Student: The target is the nucleoside-triphosphatase THEP1 from Alphaproteobacteria.

Target sequence: MDIRYVCSEDERRTDAVLAAVAERAAQQGIALAGTVQPVDPDVPPEKCHIVLALLPDGERRDISYPLQPGHEGCRLNPGALEEAVVVVQRRLPGAQALVVNKFGKQEAAGRGLVHAIGEACARGIPVLIGVSPALLDAFLDFADGRAERLPAEEAPIFDWLRTGCAASAA

Starting binder: QQERERDRDRFYREFMKRLREDFANNFLNRNSKGDKGGKHRRPRPLRFIIRYFEEYRKFMRELDKRNQ

Modelled complex:
């Protein structure tokens, strides 16, 4: 079981690093399943949108509620997240590794991508997870001390991912 | 028509439904209620999910052998 996480006080750094690793993996023909948060979304950043890019092809899903008068921030739409989870699960049998952009509130509540994470672990493929600082304790409890931290740096993360994917293919 | 592929999709969907319900009952909705004689240490959430998938994969391998 090879589960690694990235946790930076700057969550934008975590998002950017995971997206960069996924892009580099795709360029080298490594088949990924999972989610990243795009570095430069198509929507102007005047309001917060929660957009996932679904791996490997980068299909985008906005998983926030539409903006409404009187509301000030992004609200995650759990139904939209669950639709993205179905896609991730369908792609998982063909994947060499799983990338989860964020272990967030839905995952801490036992929903979202927790079952995809467990499925990937049971197959013995590498699992890379972004974790917000606010949910680090919940994530470590979920993983029962089996997850190891990686620095928020593209090169060491990608080197670990490539090596783990090669070993699983054998 | 690929009835075998639809059967596999149905097995996976039913398995996932049961896993999600059982996971929620054990870790989210009710913890340790009515656990008389429960001296077992509960597996942590990830270990619980992993064990479910290990059994599912074992079941699917056996099913594939019988369909040879």
């Amino acid at each position: 079981m090879d589960i690694r996480y990235v946790c930076s006080e700057d969550e934008r750094r975590t998002d950017a690093v995971l997206a960069a690793v996924a892009e580099r993996a795709a360029q080298q023909g490594i088949a990924l399943a999972g989610t990243v948060q795009p570095v430069d979304p198509d929507v102007p950043p005047e309001k917060c949108h929660i957009v996932l890019a679904l791996l490997p092809d980068g299909e985008r899903r906005d998983i926030s509620y539409p903006l409404q008068p009187g509301h000030e921030g992004c609200r995650l739409n759990p139904g939209a997240l669950e639709e993205a989870v179905v896609v991730v699960q369908r792609r998982l049998p063909g994947a060499q590794a799983l990338v989860v952009n964020k272990f967030g509130k839905q995952e801490a509540a036992g929903r979202g991508l927790v079952h995809a994470i467990g499925e990937a672990c049971a197959r013995g493929i590498p699992v890379l997870i972004g974790v917000s600082p606010a949910l680090l304790d919940a994530f470590l409890d979920f993983a029962d001390g089996r997850a190891e931290r990686l620095p928020a740096e593209e090169a060491p993360i990608f080197d670990w991912l490539r090596t783990g994917c090669a070993a699983s293919a054998a | 028509q690929q009835e075998r592929e639809r059967d596999r999709d149905r097995f996976y969907r039913e398995f996932m439904k049961r896993l999600r319900e059982d996971f929620a009952n054990n870790f989210l909705n009710r913890n340790s209620k009515g656990d008389k004689g429960g001296k077992h240490r509960r597996p942590r959430p990830l270990r619980f999910i992993i064990r479910y998938f290990e059994e599912y994969r074992k079941f699917m391998r056996e099913l594939d052998k019988r369909n040879q």

Tutor: All the structures and binding outcomes we discuss are computed, not measured.

Student: What happens with Leu19Asn and Leu28His in the binder's first helix, plus Phe53Arg in its second?

Tutor: Computed binding goes down sharply, and no reliable pose emerges. In the starting design, Leu19 rests against target His115, Leu28 against target Gly110 and Phe53 against target Glu119. Making them all polar probably removes useful hydrophobic cover, though their separate effects are unknown.

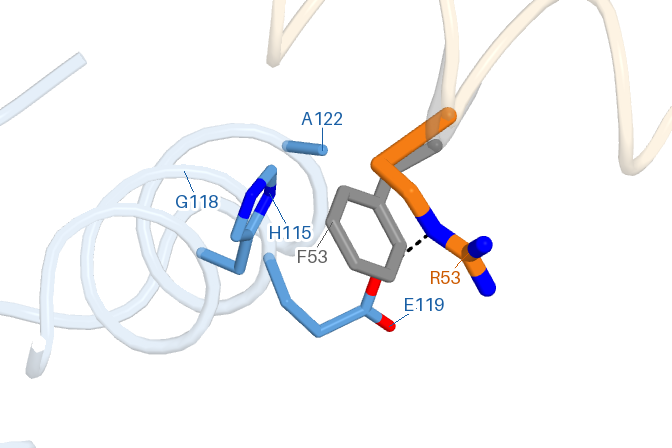
Phe53Arg near target His115, Gly118, Glu119 and Ala122, with the old side chain gray, the new one orange and target residues blue. The close-ups each come from a single predicted structure, whose polar contacts are dashed; only those that persist from model to model count as bonds in the text.

Student: How about Leu28Tyr, with Ile49His and Ile50Val in the second helix?

Tutor: The combination is predicted to be very damaging, again leaving no trustworthy pose. Besides changing the contact with target Gly110, it alters Ile49, which lies on target Val114, His115 and Gly118, and Ile50, which meets target Met1, Gly118, Cys121 and Ala122. Polar histidine and shorter valine may fit this largely nonpolar surface poorly.

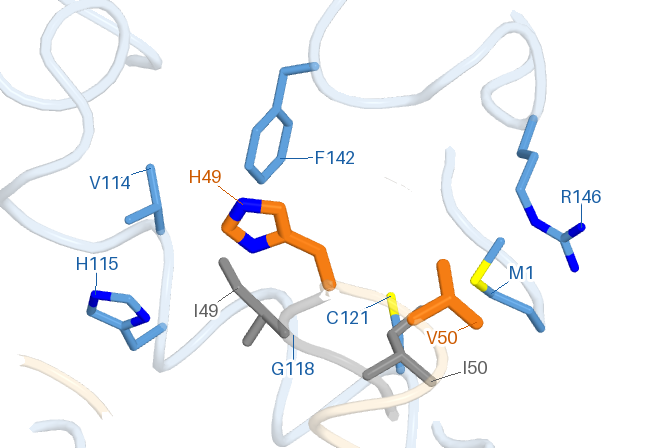
Ile49His and Ile50Val laid onto the earlier pose, near target Met1, Val114, His115, Gly118 and Cys121.

Student: And Arg20Tyr, Leu28Ala and Leu46Ile?

Tutor: Computed binding falls a long way. Tyr20 preserves the hydrogen bond to target Gln89, while Ala28 loses target Gly110. Early in the second helix, Ile46 keeps leucine's contacts with target Ile117, Cys121, Phe142 and Ala143, including a backbone hydrogen bond to Phe142. Neighboring binder contacts rearrange, but with so much retained, the size of the drop is hard to explain.

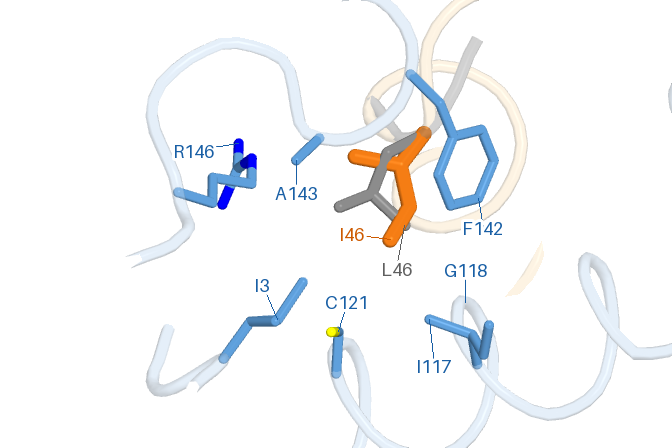
Leu46Ile among target Ile117, Gly118, Cys121, Phe142 and Ala143.

Student: What about Tyr12Lys and Arg20Tyr, with Arg44Met in the loop?

Tutor: Together they are predicted to be damaging. Tyr12's hydrogen bond to target Glu119 disappears, and lysine finds no lasting partner despite its complementary charge. Tyr20 only grazes target His115, and Met44 gives up the salt bridge to target Asp141. Binder Met16, Leu19 and Phe23 also lose contacts, suggesting a loosened first helix. The starting design remains the best so far.

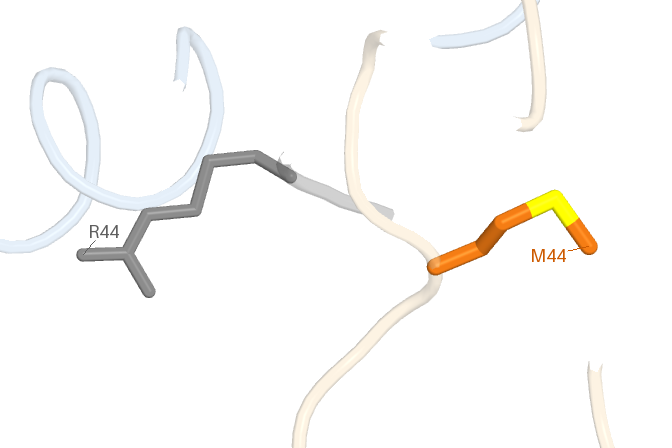
Arg44Met, with the old binder laid onto the new pose and no target residue close enough to draw.

Student: What do Glu21Arg and Ala24Gln do in the first helix?

Tutor: Computed binding goes up, making this the best design so far, and both replacements carry forward. Neither position holds a steady contact with the target before or after, so the contacts do not explain the gain. An effect on the binder's own helix is possible.

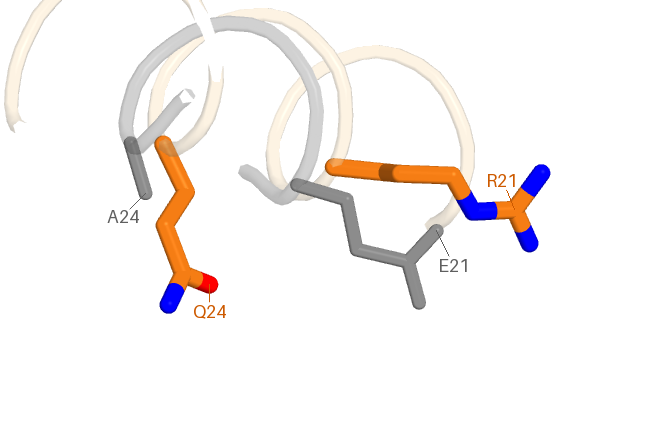
Glu21Arg and Ala24Gln, with no target residue close enough to draw.

Student: From there, what about Arg44Ala, Arg47Ala and Glu55Ala?

Tutor: This set is predicted to be advantageous and is kept in the new best design so far. Both arginines give up salt bridges to target Asp144, although Ala44 still touches it. Removing Arg47 also takes a positive charge away from target Arg146, which may relieve repulsion. Position 55 has no stable contact either way. Meanwhile, binder Phe23 gains target Val114, Phe27 gains target Ala109, and Arg30 forms a salt bridge with target Asp141. No single replacement can take the credit.

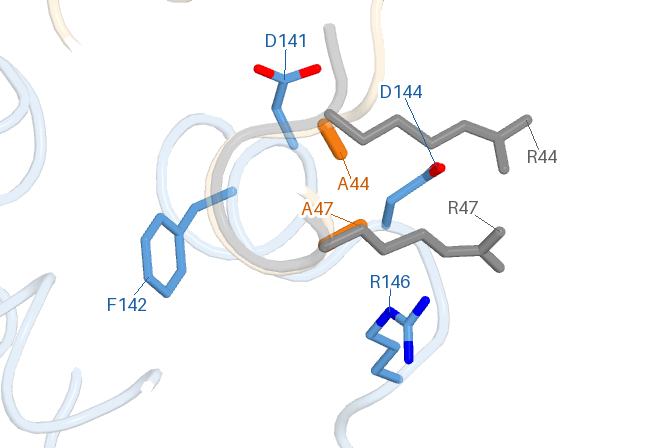
Arg44Ala and Arg47Ala near target Asp141, Phe142, Asp144 and Arg146.

Student: How does that design respond to Gln24Ser, Arg30Leu and Ile49His?

Tutor: Its computed binding drops steeply. Position 24 stays clear of the target, while Leu30 cannot maintain the salt bridge to target Asp141. His49 hydrogen-bonds to target His115 but leaves Gly118. The pose shifts, and binder Met16 and Leu19 come off His115, so the new bond apparently cannot offset the losses.

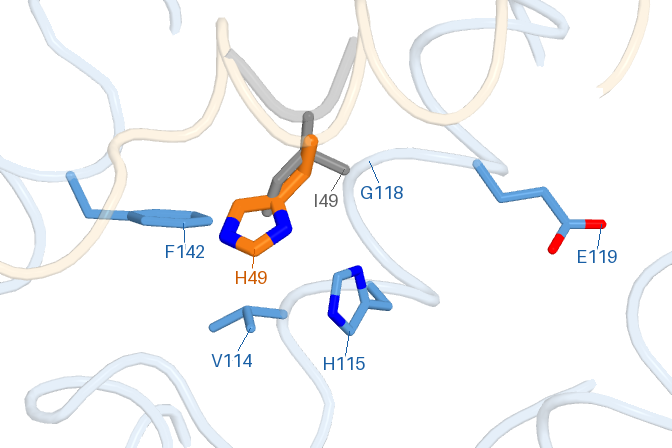
Ile49His beside target Val114, His115, Gly118, Glu119 and Phe142.

Student: What about Ile50Pro and Phe53Val, both in the second helix?

Tutor: The pair is predicted to be severely damaging, with no dependable pose. Proline lacks the backbone hydrogen that a helix needs, so it may distort the stretch facing target Gly118, Cys121 and Ala122. Valine also offers much less surface than the phenylalanine that covers target Glu119.

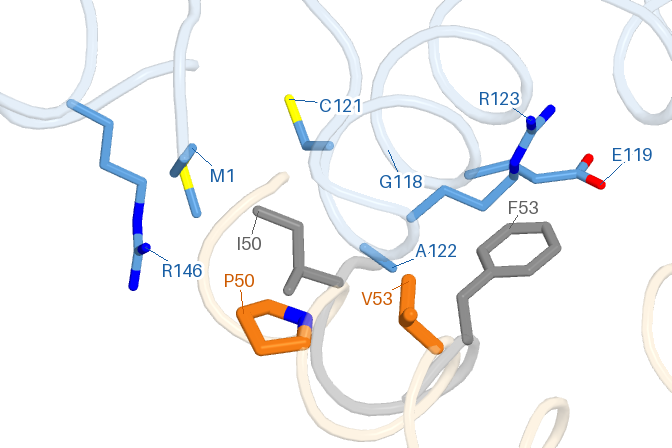
Ile50Pro and Phe53Val laid onto the earlier pose, near target Gly118, Glu119, Cys121 and Ala122.

Student: And Phe11His, Lys17Val and Phe27Leu in the first helix?

Tutor: They are predicted to be tolerated, with no clear gain, and are not kept. Positions 11 and 17 have no persistent target partners. Leu27 only brushes target Ala109 and Gly110, where phenylalanine sits more fully, so that ring seems dispensable here.

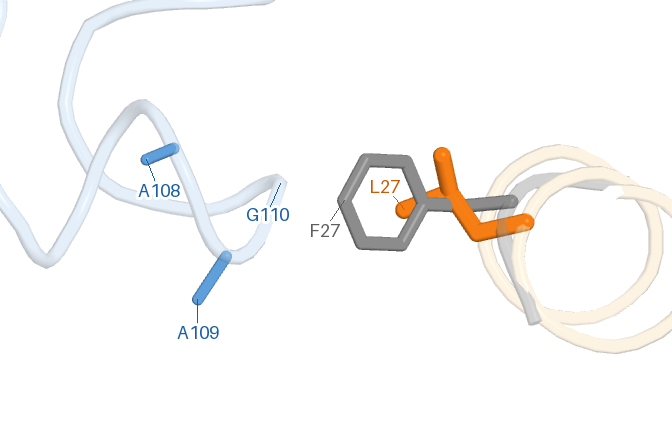
Phe27Leu near target Ala108, Ala109 and Gly110.

Student: Suppose Lys17Val comes with Ile49Leu.

Tutor: Computed binding is essentially unchanged, so the best design so far stands. Val17 remains out of contact. Leu49 retains target Val114, His115 and Gly118 and also reaches Phe142, while binder Leu46 loses target Ile117 and binder Ile50 loses Gly118. This looks like a trade of hydrophobic contacts.

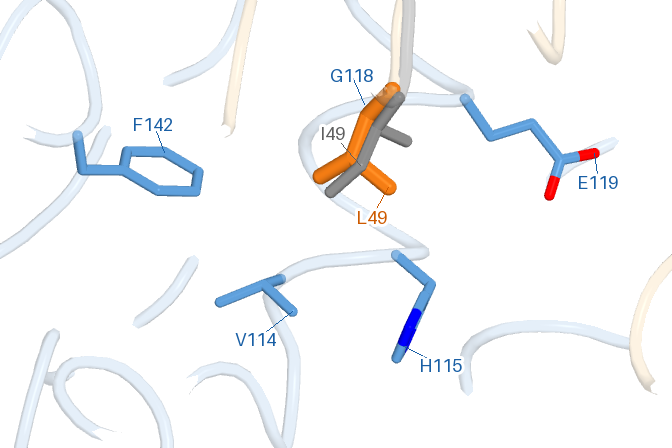
Ile49Leu against target Val114, His115, Gly118 and Phe142.

Student: What if Ile49Leu is joined by Arg41Gly in the loop and Arg66Ala near the binder's end?

Tutor: That design is predicted to be tolerated, without displacing the best so far. Neither arginine has a steady target partner, nor do their replacements. Leu49 makes the same trade, reaching target Phe142 as its neighbors give up target Ile117 and Gly118.

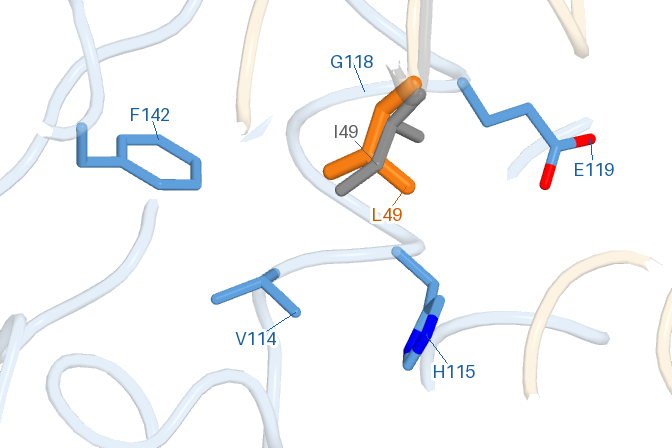
Ile49Leu near target Val114, His115, Gly118, Glu119 and Phe142.

Student: How about Phe11His with Gly38Ala in the loop?

Tutor: Computed binding stays about level, and neither is carried forward. Both positions lack lasting target contacts before and after, which probably explains their tolerance.

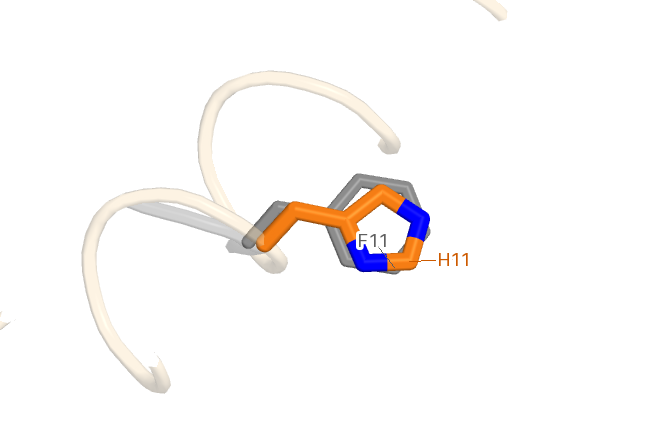
Phe11His, with no target residue close enough to draw.

Student: What comes of Phe23Trp, Lys36Met and Leu46Tyr?

Tutor: Computed binding goes far down, and the pose becomes uncertain. Loop residue Lys36 has no regular target contact to lose. However, Phe23 fits against target Gly110, Val114 and His115, and Leu46 nestles among target Ile117, Cys121, Phe142, Ala143 and Arg146. Bulkier side chains may crowd either site.

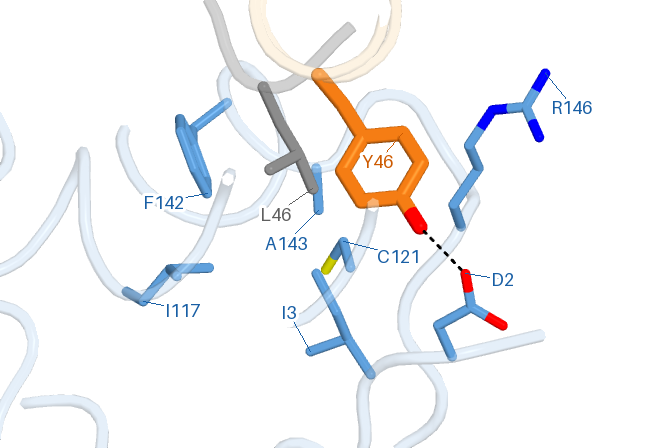
Leu46Tyr near target Ile3, Ile117, Cys121, Phe142, Ala143 and Arg146.

Student: And just Ile49Leu with Arg66Ala?

Tutor: Predicted binding hardly moves, so the pair is not adopted. Position 66 stays away from the interface, and Leu49 again adds target Phe142 while nearby contacts slip. Across these combinations, leucine looks about as suitable as isoleucine.

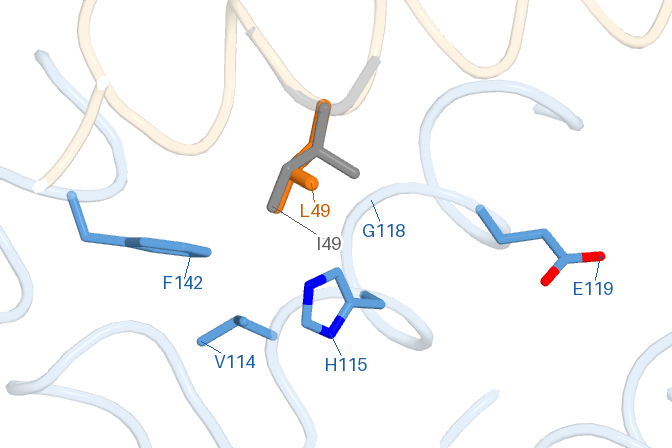
Ile49Leu alongside target Val114, His115, Gly118 and Phe142.

Student: What about Arg30Tyr, with Ala47Ile and Glu54Asp in the second helix?

Tutor: These replacements are predicted to be damaging. Tyr30 only skims target Asp141, where arginine makes a salt bridge. Ile47 leans on target Arg146, but binder Leu46 loses that contact, and position 54 still scarcely reaches target Ala122. The missing charge pair is a plausible cause, though it is not tested alone.

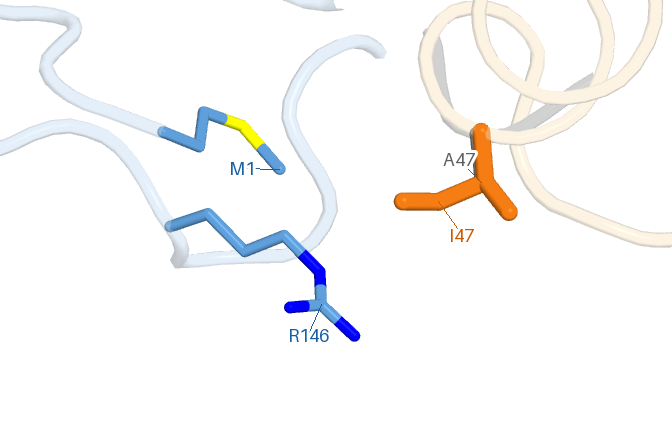
Ala47Ile near target Met1 and Arg146.

Student: How do Phe27Tyr and Phe53Ile fare?

Tutor: There is a large fall in computed binding. Tyr27 leaves target Ala109 and Gly110 for faint contacts with Ala108 and Asp141. Ile53 keeps target Glu119 and adds Ala122, yet binder Met16 and Leu19 lose target His115, and Phe23 loses target Val114. Either the added hydroxyl or the missing ring could be unseating the first helix.

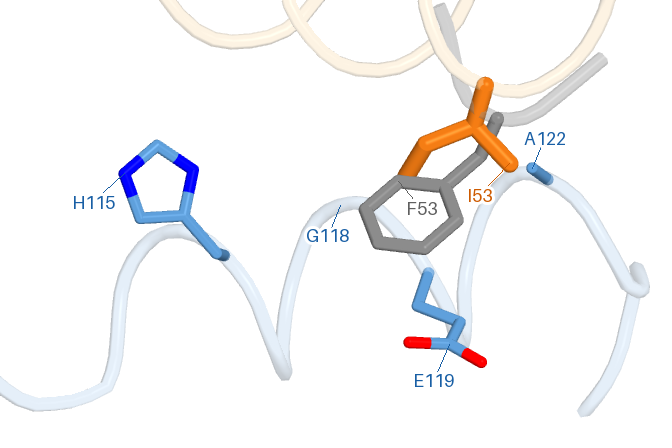
Phe53Ile near target His115, Gly118, Glu119 and Ala122.

Student: What happens with Leu19Gln and Phe23Ser?

Tutor: They are predicted to be highly damaging. Both hydrophobic residues originally lie against target His115, with Phe23 also covering Gly110 and Val114, and neither polar replacement holds on. The pose moves, and binder Tyr12 loses its hydrogen bond to target Glu119. This face of the helix seems to need nonpolar bulk.

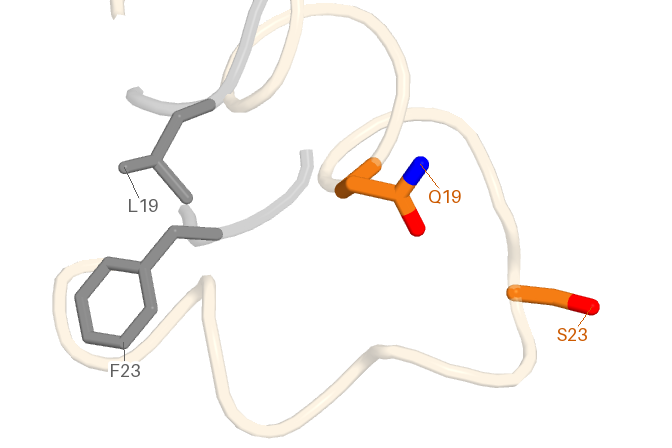
Leu19Gln and Phe23Ser, with the old binder laid onto the new pose and no target residue close enough to draw.

Student: And Phe23Ser together with Ile49Phe and Glu54Leu?

Tutor: Computed binding goes down. Ser23 again has no steady contact, binder Phe27 loses target Ala109 and Gly110, and the Arg30 salt bridge breaks. Phe49 exchanges target Gly118 for Phe142, and Leu54 settles against target Ala122. These new contacts on the second helix apparently do not make up for the weakened first.

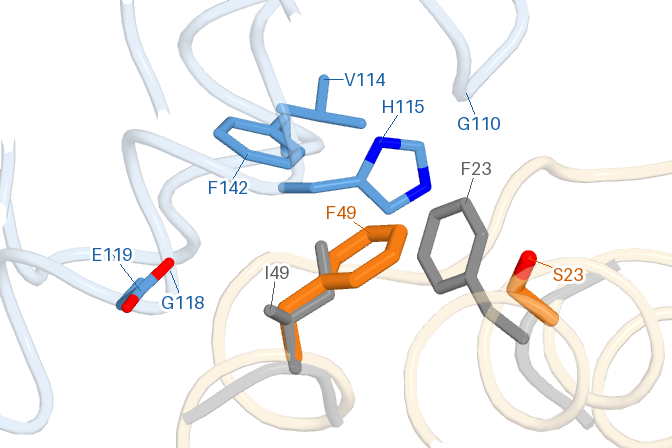
Phe23Ser and Ile49Phe near target Gly110, Val114, His115, Gly118 and Phe142.

Student: Which design is best overall?

Tutor: The one combining Glu21Arg, Ala24Gln, Arg44Ala, Arg47Ala and Glu55Ala. Its predicted binding is far better than the starting design's, and its interface is modelled with confidence.

Final binder: QQERERDRDRFYREFMKRLRRDFQNNFLNRNSKGDKGGKHRRPAPLAFIIRYFEAYRKFMRELDKRNQ

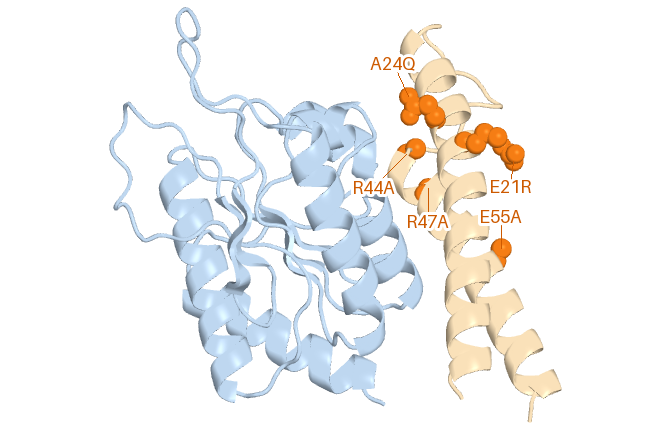
The whole final complex, with the target pale blue, the binder pale orange and side chains that differ from the start as orange spheres.

Student: So what does this target want from a binder?

Tutor: The predictions favor hydrophobic side chains from both helices around the target stretch from Val114 to Ala122. On the binder's first helix, Met16, Leu19 and Phe23 cover target His115, while phenylalanine or leucine suits position 27. On the second, they favor Leu46 beside target Phe142, isoleucine or leucine at 49, Ile50 against target Cys121 and Ala122, and Phe53 over target Glu119. At the edges, they favor Tyr12 hydrogen-bonding to target Glu119, Arg30 pairing with target Asp141, and alanines at 44 and 47, near target Asp144 and Arg146. Binder positions 11, 17, 38, 41 and 66 appear permissive.

The predictions argue against polar residues at binder positions 19, 23 and 49, extra bulk at 23 or 46, proline at 50, and replacing Leu28 or Phe53. Since the replacements always come in groups, these preferences for individual positions remain inferences.